Designing an antibody Fv against Bifidobacterium ribonuclease VapC

The target is ribonuclease VapC from Bifidobacterium, or possibly one domain of it. VapC proteins are best known as the toxins of bacterial toxin-antitoxin systems. The site is a mostly helical surface that mixes hydrophobic side chains with polar and charged ones.

Target sequence: MNGGADARRYLLDTNVLSEAMKRDCDPHVLDFLQSLDLPQAFISTISVTELLHGIERLPDGKRRRQLEQALEHLLATFGSRILPFDLPASLNCAAMLAMRERNGRPTAFADAQIAATAKANACVVATRNIKDFEGAGVQLVDPWDF

Starting Fv, heavy and light chains: VH: QVQLQHSGGGLEQPGGSLRISCAASGFISYFLDSSWVRQAPGKGLQWVSTIDPDDDITHYADSVRGRFTVSRDTSKNMVYLQMNSLRVEDTALYYCVKSKKSSFFWGQGTLVTVSS VL: DIQMTQSPATLSVSPGETVTLSCRASQSVGSYLAWYRHKAGQAPMILVSGRRSGMSGAPARFSGSGYGTEFTLTITSLQSEDFAVYYCLQYYENPYTFGQGTKVEVK

In silico complex, binder last:
């Protein structure tokens, strides 16, 4: 397909990626992910940390090894589409944290980092936790409602 | 988007061996079950084998158990079917199928012919 | 293994008619039952899967019903591409198994 309206950029939150790894993945999430061309899909280094941390906590065994292999391939597949928490993102993150605190809706640091990374890179955030990102100045999509 | 590209296939003698392959693309394909389905000439569809992405547990139809081995190479996103001790009745169009829950993704198939 | 039995084996009908195909499982498969249309020379096309219909681009004229051991596929207003072989598939437990097929042919 051509990349006109399909050129929208999506930063996939950790919960979307971890859902895709489940045996009983929600079909709406699967359909959403299937609808994306690979150049449209981005992930944050924060999500890589969260996924790897989750894997590191598993006991040694076949399941852990399979997830390690899957993550290794995910990293290779995304390549330069793995977005760092860099200086532009840091500036956005500081502003977002302060704004959310002033509005009485403090945001977890990891979520603010993901949202700020998305903003710095003009990405829509795909997440189950819409409320955690409201008012952060980024567009949101809930793949479970796809 | 999941896309499945077949390779291998062709003509072999009874008692011989052949490996067929399926290359997957689309990042969700790493988390899907990988299966082989075949259709012999004039026959219906038969689910031949499955390999689970989480633990590599395999399942086989009775007619191929002990002769066929399904495997995958996650580093290349490849699925293989090693077919040993081939019989004439193994002649069929073999489809690579990726699946999870109610969702199924099919390749175009590759023909395997076993004859003297 | 779960045996899947389809009926009728062959159905002769005219374009535009409404038909119902049946599939029976040897034990309960819950809602884990899919219907495929298979035309020679093409990969099978999924029509209905579990409680999902229309999700894979299947035309609205296809509808499935049933739960447990008894399932039906209804095709309203048959089109020319619908003269094909139809298979039910249980994906409740491995090994997955197909029914033997129902051939829908022009009268």
């Amino acid at each position: 397909m051509n990349g006109g309206a399909d050129a929208r950029r999506y930063l996939l939150d950790t919960n979307v990626l971890s859902e895709a790894m489940k045996r009983d993945c929600d079909p709406h999430v699967l359909d959403f992910l299937q609808s994306l061309d690979l150049p449209q899909a981005f992930i944050s280094t924060i999500s890589v940390t969260e996924l790897l941390h989750g894997i590191e906590r598993l006991p040694d065994g076949k399941r852990r090894r399979q997830l390690e292999q899957a993550l290794e391939h995910l990293l290779a597949t995304f390549g330069s589409r793995i977005l760092p928490f860099d200086l532009p993102a840091s500036l956005n993150c500081a502003a977002m944290l302060a704004m959310r605190e002033r509005n009485g809706r403090p945001t977890a640091f990891a979520d603010a980092q993901i949202a700020a990374t998305a903003k710095a890179n003009a990405c829509v955030v795909a997440t189950r936790n819409i409320k955690d990102f409201e008012g952060a100045g980024v567009q949101l999509v809930d793949p479970w409602d796809f | 988007q999941v896309q499945l590209q077949h390779s291998g296939g062709g003509l072999e003698q009874p008692g011989g061996s052949l490996r067929i392959s399926c290359a997957a693309s689309g990042f969700i394909s790493y988390f899907l079950d990988s299966s082989w389905v075949r259709q012999a000439p004039g026959k219906g569809l038969q689910w031949v084998s499955t390999i689970d992405p989480d633990d590599d547990i395999t399942h086989y139809a009775d007619s191929v158990r002990g002769r066929f081995t399904v495997s995958r190479d996650t580093s290349k996103n490849m699925v293989y079917l090693q077919m040993n001790s081939l019989r004439v009745e193994d002649t069929a169009l073999y489809y690579c199928v990726k699946s999870k829950k109610s969702s199924f993704f099919w390749g175009q198939g590759t023909l395997v012919t076993v004859s003297s | 293994d779960i045996q899947m039995t389809q009926s009728p084996a062959t159905l002769s009908v005219s374009p535009g008619e409404t038909v119902t195909l049946s599939c029976r499982a040897s034990q309960s498969v819950g809602s884990y039952l899919a219907w495929y249309r298979h035309k020679a020379g093409q990969a099978p096309m999924i029509l209905v899967s579990g409680r999902r219909s229309g999700m894979s681009g299947a035309p609205a004229r296809f509808s499935g019903s049933g739960y447990g051991t008894e399932f039906t596929l209804t095709i309203t207003s048959l089109q020319s591409e619908d003269f094909a072989v139809y298979y039910c598939l249980q994906y409740y437990e491995n090994p997955y198994t197909f029914g033997q097929g129902t051939k829908v042919e022009v009268k």

Every structure and binding outcome here comes from computation, and none has been measured. Residues are numbered sequentially along each chain, without an antibody numbering scheme.

At the start, heavy CDR-H1 lies against the target's helices, the aspartates of CDR-H2 pair with target R23 and R63, and CDR-H3 reaches the region around target K22 and C25. Light R52 forms a salt bridge with target D31. Each candidate is made from the current lead, the best design so far, and compared with it.

Candidate 1. The mutations are heavy I28V in CDR-H1 and heavy I57M in CDR-H2. I28 packs against target L30 and L33, while I57 has no steady contact. Predicted binding after the pair: reduced. The model cannot place the antibody with confidence, so there are no new contacts to read. Valine is a carbon shorter and may fill the space by the leucines less well, but I57M could also be responsible. The starting design remains the lead.

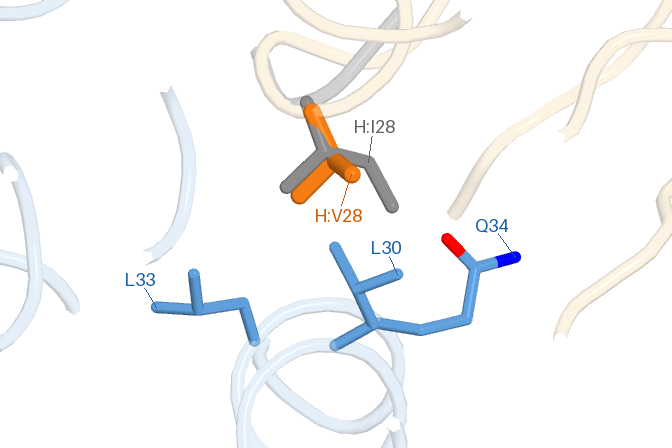
Heavy I28V near target L30, L33 and Q34, with the old side chain in gray, the new one in orange and target residues in blue. Here and below, any dashes link polar atoms that lie close in one sampled model; the text counts only contacts that most of the models share.

Candidate 2. This one combines heavy D55T in CDR-H2 with heavy K100S in CDR-H3. D55 forms a salt bridge with target R23 and a backbone hydrogen bond to target K62. K100 hydrogen-bonds to the backbone of target A20 and K22 and lies against target K22, C25 and L30. Note that the pair is expected to weaken the complex, and it is dropped. Again no reliable pose emerges. Threonine lacks aspartate's charge and serine lacks lysine's reach, so either mutation could remove an anchor.

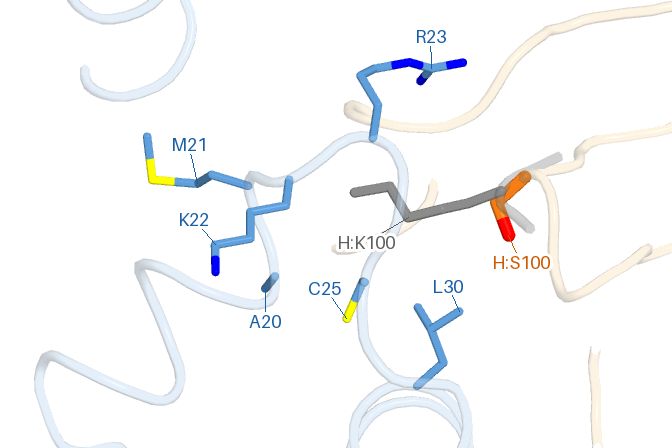
Heavy K100S with target A20, M21, K22, R23, C25 and L30.

Candidate 3. Next come heavy Y30W in CDR-H1 and heavy D56E in CDR-H2. Y30 rests on target H73, and D56 touches target K62 and hydrogen-bonds to target Q66. So, this variant versus the current lead: they are predicted to bind about the same, and the lead stays. W30 keeps the H73 contact and adds a hydrogen bond to target T77, while the longer E56 forms a salt bridge with K62. However, heavy D54 loses its salt bridge to target R63, and heavy T74 and S75 lose framework contacts. The gains and losses plausibly cancel.

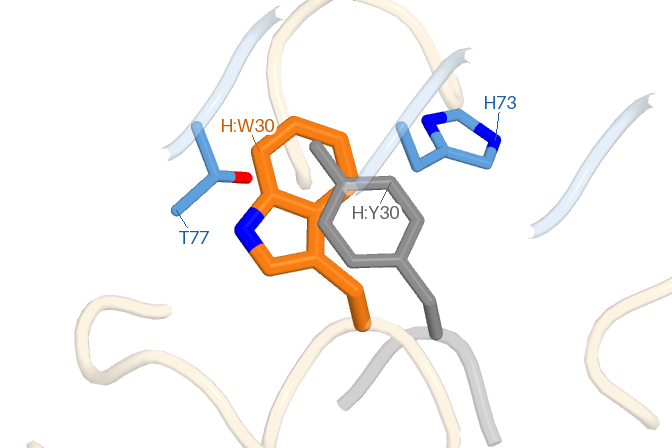
Heavy Y30W with target H73 and T77.

Candidate 4. The mutations are heavy P53N in CDR-H2 and heavy K101S in CDR-H3. P53 only grazes target Q66, and K101 lies against target D24. Introducing them increases predicted affinity, and this becomes the lead. N53 just brushes target H73, while S101 hydrogen-bonds to the backbone of target R23 and C25. Heavy F27 gains packing on target L12 and L38, and heavy F31 trades target A70 for L74, although heavy V2 lets go of target Q34. Better burial of these aromatic rings may explain the gain, but neither mutation can be credited alone.

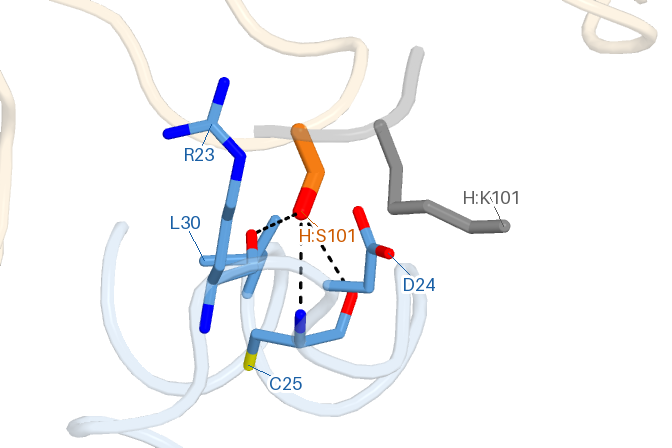
Heavy K101S with target R23, D24, C25 and L30.

Candidate 5. Both mutations, heavy G26N and Y30G, are in CDR-H1. G26 has no steady contact, and Y30 now packs on target L38 and T77. When they are introduced into the current lead, predicted binding is essentially unchanged, so neither is kept. The pose shifts. N26 lies against target Q34 and hydrogen-bonds to its backbone, and heavy S25 pairs backbone to backbone with target L38, while G30 makes only glancing contact with target H73. The new polar contacts may be offsetting the loss of the tyrosine ring.

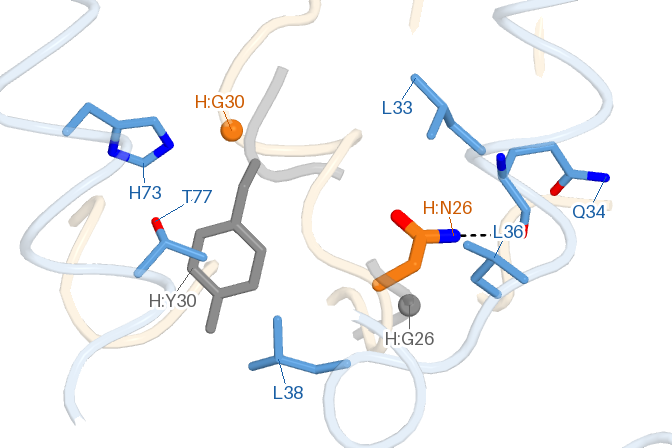
Heavy G26N and Y30G with target L33, Q34, L36, L38, H73 and T77.

Candidate 6. Heavy G26N is now paired with heavy L32M, also in CDR-H1. Neither original residue contacts the target steadily. Predicted binding after these mutations: improved, and both are carried forward. In a shifted pose, N26 hydrogen-bonds to both the backbone and side chain of target Q34, while M32 lightly touches target L30 and Q34. Heavy I28 gains target A20, and heavy Y30 gains target A70. The asparagine amide, which can both donate and accept hydrogen bonds, looks like the main contributor, though M32 may help shape the loop.

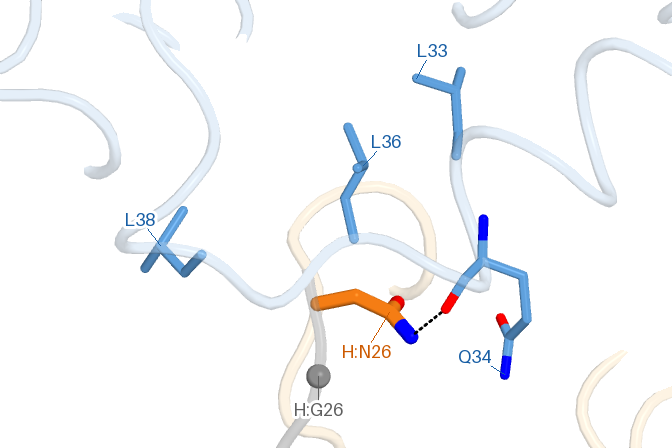
Heavy G26N with target L33, Q34, L36 and L38.

Candidate 7. The only mutation is heavy F27Y in CDR-H1, where the phenylalanine sits among target L12, L33, L74 and F78. It is expected to weaken the complex, so F27 stays. Y27 hydrogen-bonds to the backbone of target L17 and packs on target L17, A20 and L74, but no longer on L12, L33 or F78. A hydroxyl is costly to bury in a greasy pocket, and the ring probably gives up its better seat to find that hydroxyl a partner.

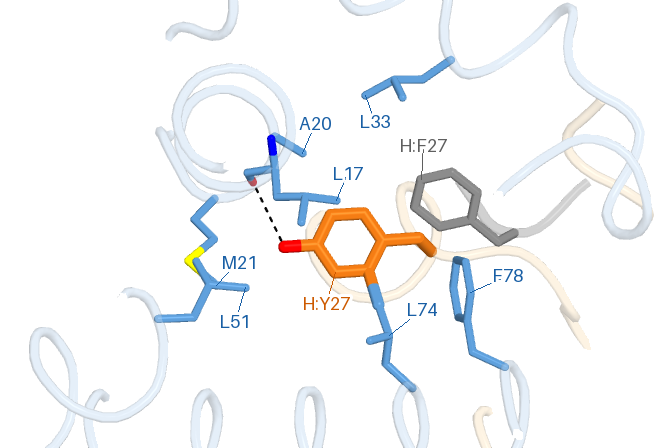
Heavy F27Y with target L17, A20, M21, L33, L51, L74 and F78.

Candidate 8. Heavy N53A changes a CDR-H2 residue that has no steady target contact. Against the current lead, the variant is predicted to bind tighter, and it takes over. A53 makes no steady contact either, but heavy D33 and D52 both gain salt bridges with target R23. The effect is presumably indirect, with alanine letting the loop settle so that nearby carboxylates meet the arginine.

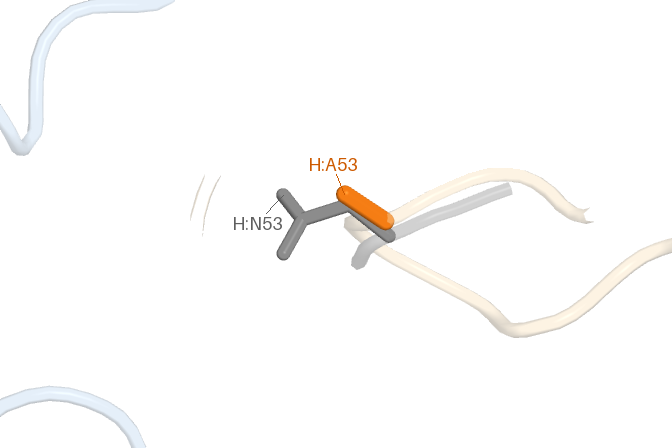
Heavy N53A, with no target residue close enough to be drawn.

Candidate 9. Heavy S101G removes the CDR-H3 side chain at a position that hydrogen-bonds to the backbone of target R23 and C25. Introducing it leaves predicted affinity about the same, and the lead keeps its serine. G101 only skims R23. The lost hydrogen bonds appear to be worth little, perhaps because water can satisfy that target loop equally well.

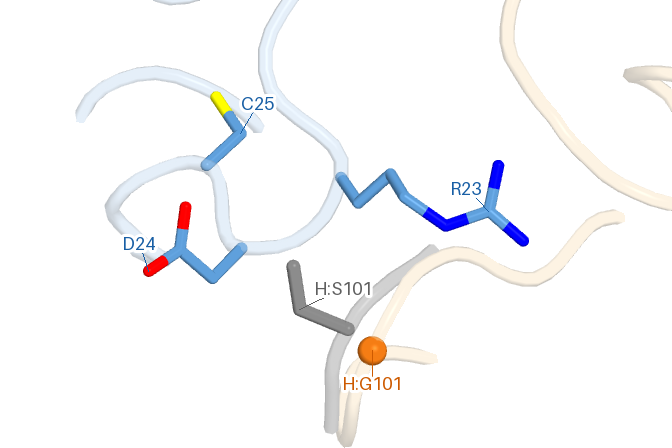
Heavy S101G with target R23, D24 and C25.

Candidate 10. The mutations are heavy Y30N in CDR-H1 and heavy F105L in CDR-H3. Y30 packs on target A70 and H73, and F105 on target L30 and Q34. When both go into the current lead, predicted binding is weakened, and they are discarded. N30 hydrogen-bonds to target T77, but L105 has no steady contact. Heavy R72 and T74 pick up framework contacts, while heavy F27 loses target L17 and L74 and heavy N26 loses a hydrogen bond to Q34. The new contacts probably cannot repay the lost aromatic packing, though the blame cannot be divided between the mutations.

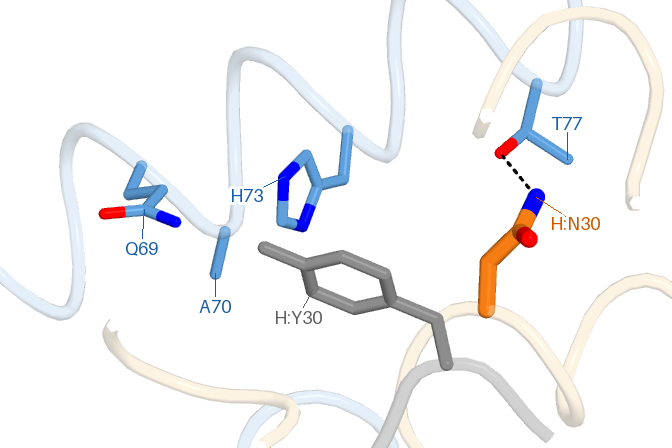
Heavy Y30N with target Q69, A70, H73 and T77.

Candidate 11. Heavy I28L and Y30L put leucines into CDR-H1. I28 packs on target A20, L30 and L33, and Y30 on target A70 and H73. Predicted binding after the pair: sharply reduced, so the lead stands. The pose shifts, with L28 trading A20 for target Q34 and L30 of the heavy chain moving to target T77. Heavy F27 leaves target L17 for L38, and heavy S25 and N26 lose hydrogen bonds to target D37 and Q34. Both new residues are hydrophobic, which suggests that shape matters here as well as greasiness.

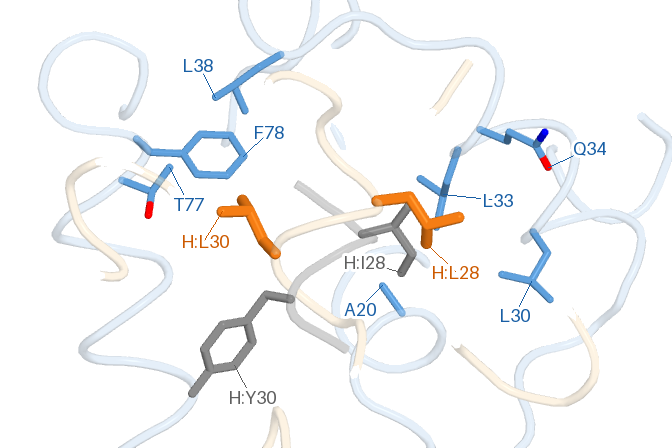
Heavy I28L and Y30L with target A20, L30, L33, Q34, L38, T77 and F78.

Candidate 12. Heavy N26G in CDR-H1 comes with heavy S101G in CDR-H3. N26 packs on and hydrogen-bonds to target Q34, and S101 bonds to the backbone of target R23 and C25. The pair is expected to weaken the complex greatly and is not kept. The pose shifts, G26 hardly reaches target L36 and D37, and heavy S25 loses its bonds to target D37 and L38. G101 makes a backbone hydrogen bond with R23. Since S101G alone is neutral in this same lead, N26G is the likely cause, removing the amide and perhaps loosening the loop.

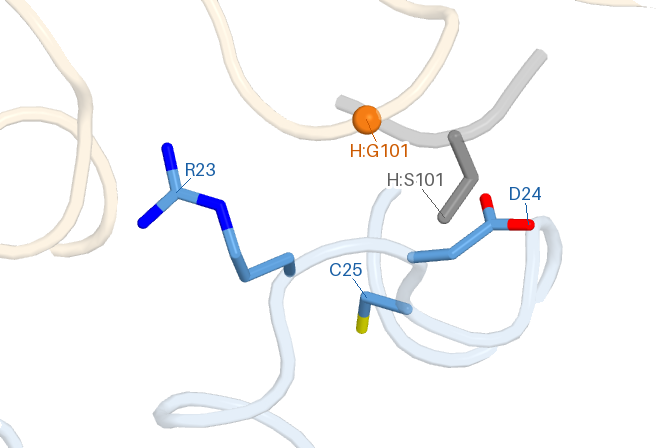
Heavy S101G with target R23, D24 and C25.

Candidate 13. Here heavy S101G accompanies heavy S29H in CDR-H1. S29 has no steady contact, while S101 again bonds to the backbone of target R23 and C25. This variant is predicted to bind tighter than the current lead and replaces it. H29 hydrogen-bonds to target Q34, and G101 has no steady contact. Heavy Q3, in the framework, gains hydrogen bonds to Q34 and the backbone of target L36, while heavy S25 loses its bonds and heavy N26 leaves the Q34 backbone. Given that S101G is neutral alone, the gain probably comes from histidine reaching a partner that serine is too short for.

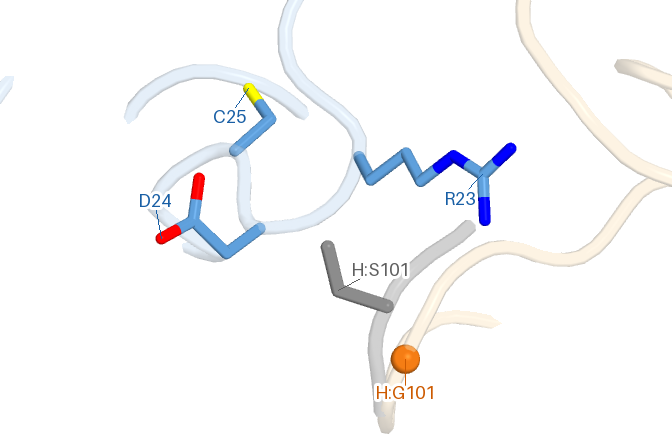
Heavy S101G with target R23, D24 and C25.

Candidate 14. The mutations are heavy I28T in CDR-H1 and heavy S103D in CDR-H3. I28 now packs on target L33 and Q34, and S103 is only just in touch with target P27, L30 and D31. Introducing the pair greatly decreases predicted affinity, and the lead is retained. No trustworthy pose is found, so any explanation is tentative. Threonine puts a hydroxyl where a hydrocarbon packed, and aspartate may be repelled by target D31.

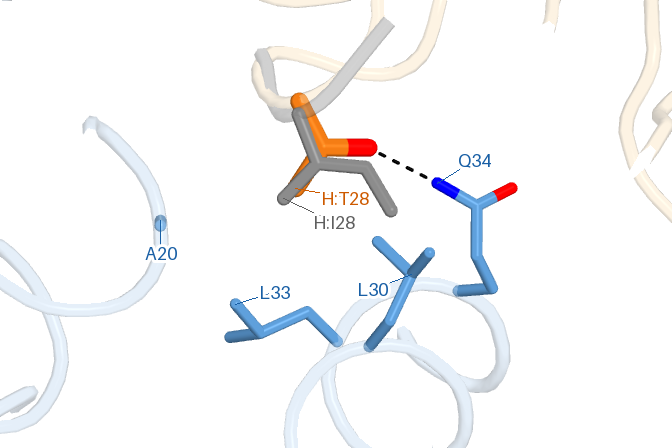
Heavy I28T with target A20, L30, L33 and Q34.

Candidate 15. Heavy N26G and Y30G place glycines in CDR-H1. N26 now hydrogen-bonds to the backbone of target L33 and L36, and Y30 packs on target A70 and H73. When both enter the current lead, predicted binding is much weaker, and they are rejected. The glycines merely brush L36 and H73. A few contacts appear elsewhere, but heavy Q3 loses its bond to L36, heavy D54 its bond to target Q66, and light R52 its salt bridge with target D31. Unlike candidate 5, this variant has no new asparagine to offset the missing ring.

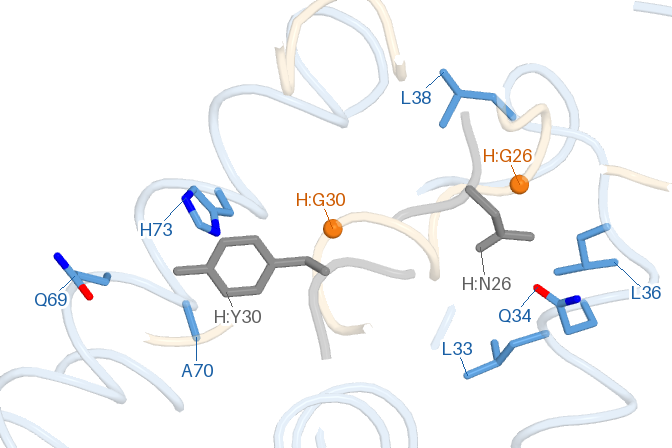
Heavy N26G and Y30G with target L33, Q34, L36, L38, Q69, A70 and H73.

The best design overall is candidate 13, which carries heavy G26N, S29H, L32M, P53A and K101G. It is predicted to bind far better than the starting Fv, with a confidently modelled interface.

Final sequence: VH: QVQLQHSGGGLEQPGGSLRISCAASNFIHYFMDSSWVRQAPGKGLQWVSTIDADDDITHYADSVRGRFTVSRDTSKNMVYLQMNSLRVEDTALYYCVKSKGSSFFWGQGTLVTVSS VL: DIQMTQSPATLSVSPGETVTLSCRASQSVGSYLAWYRHKAGQAPMILVSGRRSGMSGAPARFSGSGYGTEFTLTITSLQSEDFAVYYCLQYYENPYTFGQGTKVEVK

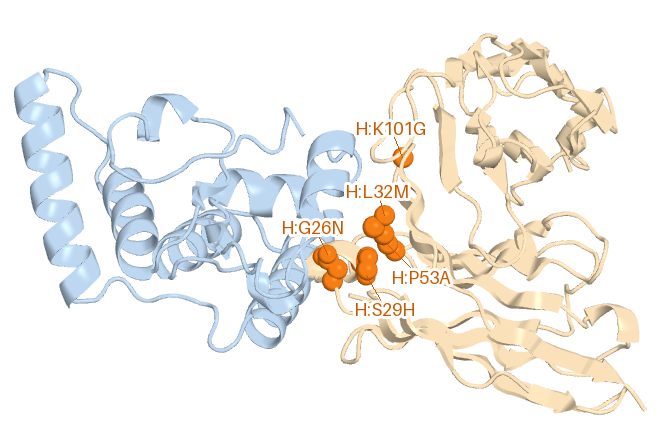
The final complex, with the target in pale blue, the binder in pale orange and the side chains that differ from the start as orange spheres.

For this target, the predictions favor an interface built on heavy CDR-H1. Phenylalanine at heavy 27 fills the pocket of target L12, L17, L33 and F78, and heavy F31 covers target A20, M21 and A70. They also favor keeping isoleucine at heavy 28, against target L33, and an aromatic at heavy 30, against target H73, although those positions were only changed alongside others.

Around that core, the modelled interface wants hydrogen-bonding side chains for the target stretch from L33 to L36, supplied by heavy N26, H29 and Q3. Heavy D54 and light R52 provide the opposite charges for target R23 and D31, while heavy K100 and F105 pack on target L30. Alanine suits heavy 53, and heavy 101 accepts serine or glycine.

The clearest things to avoid are tyrosine at heavy 27 and glycine at heavy 26. With less certainty, the predictions also argue against shortening heavy K100 or F105, removing the charge at heavy 55, or placing an acid near target D31.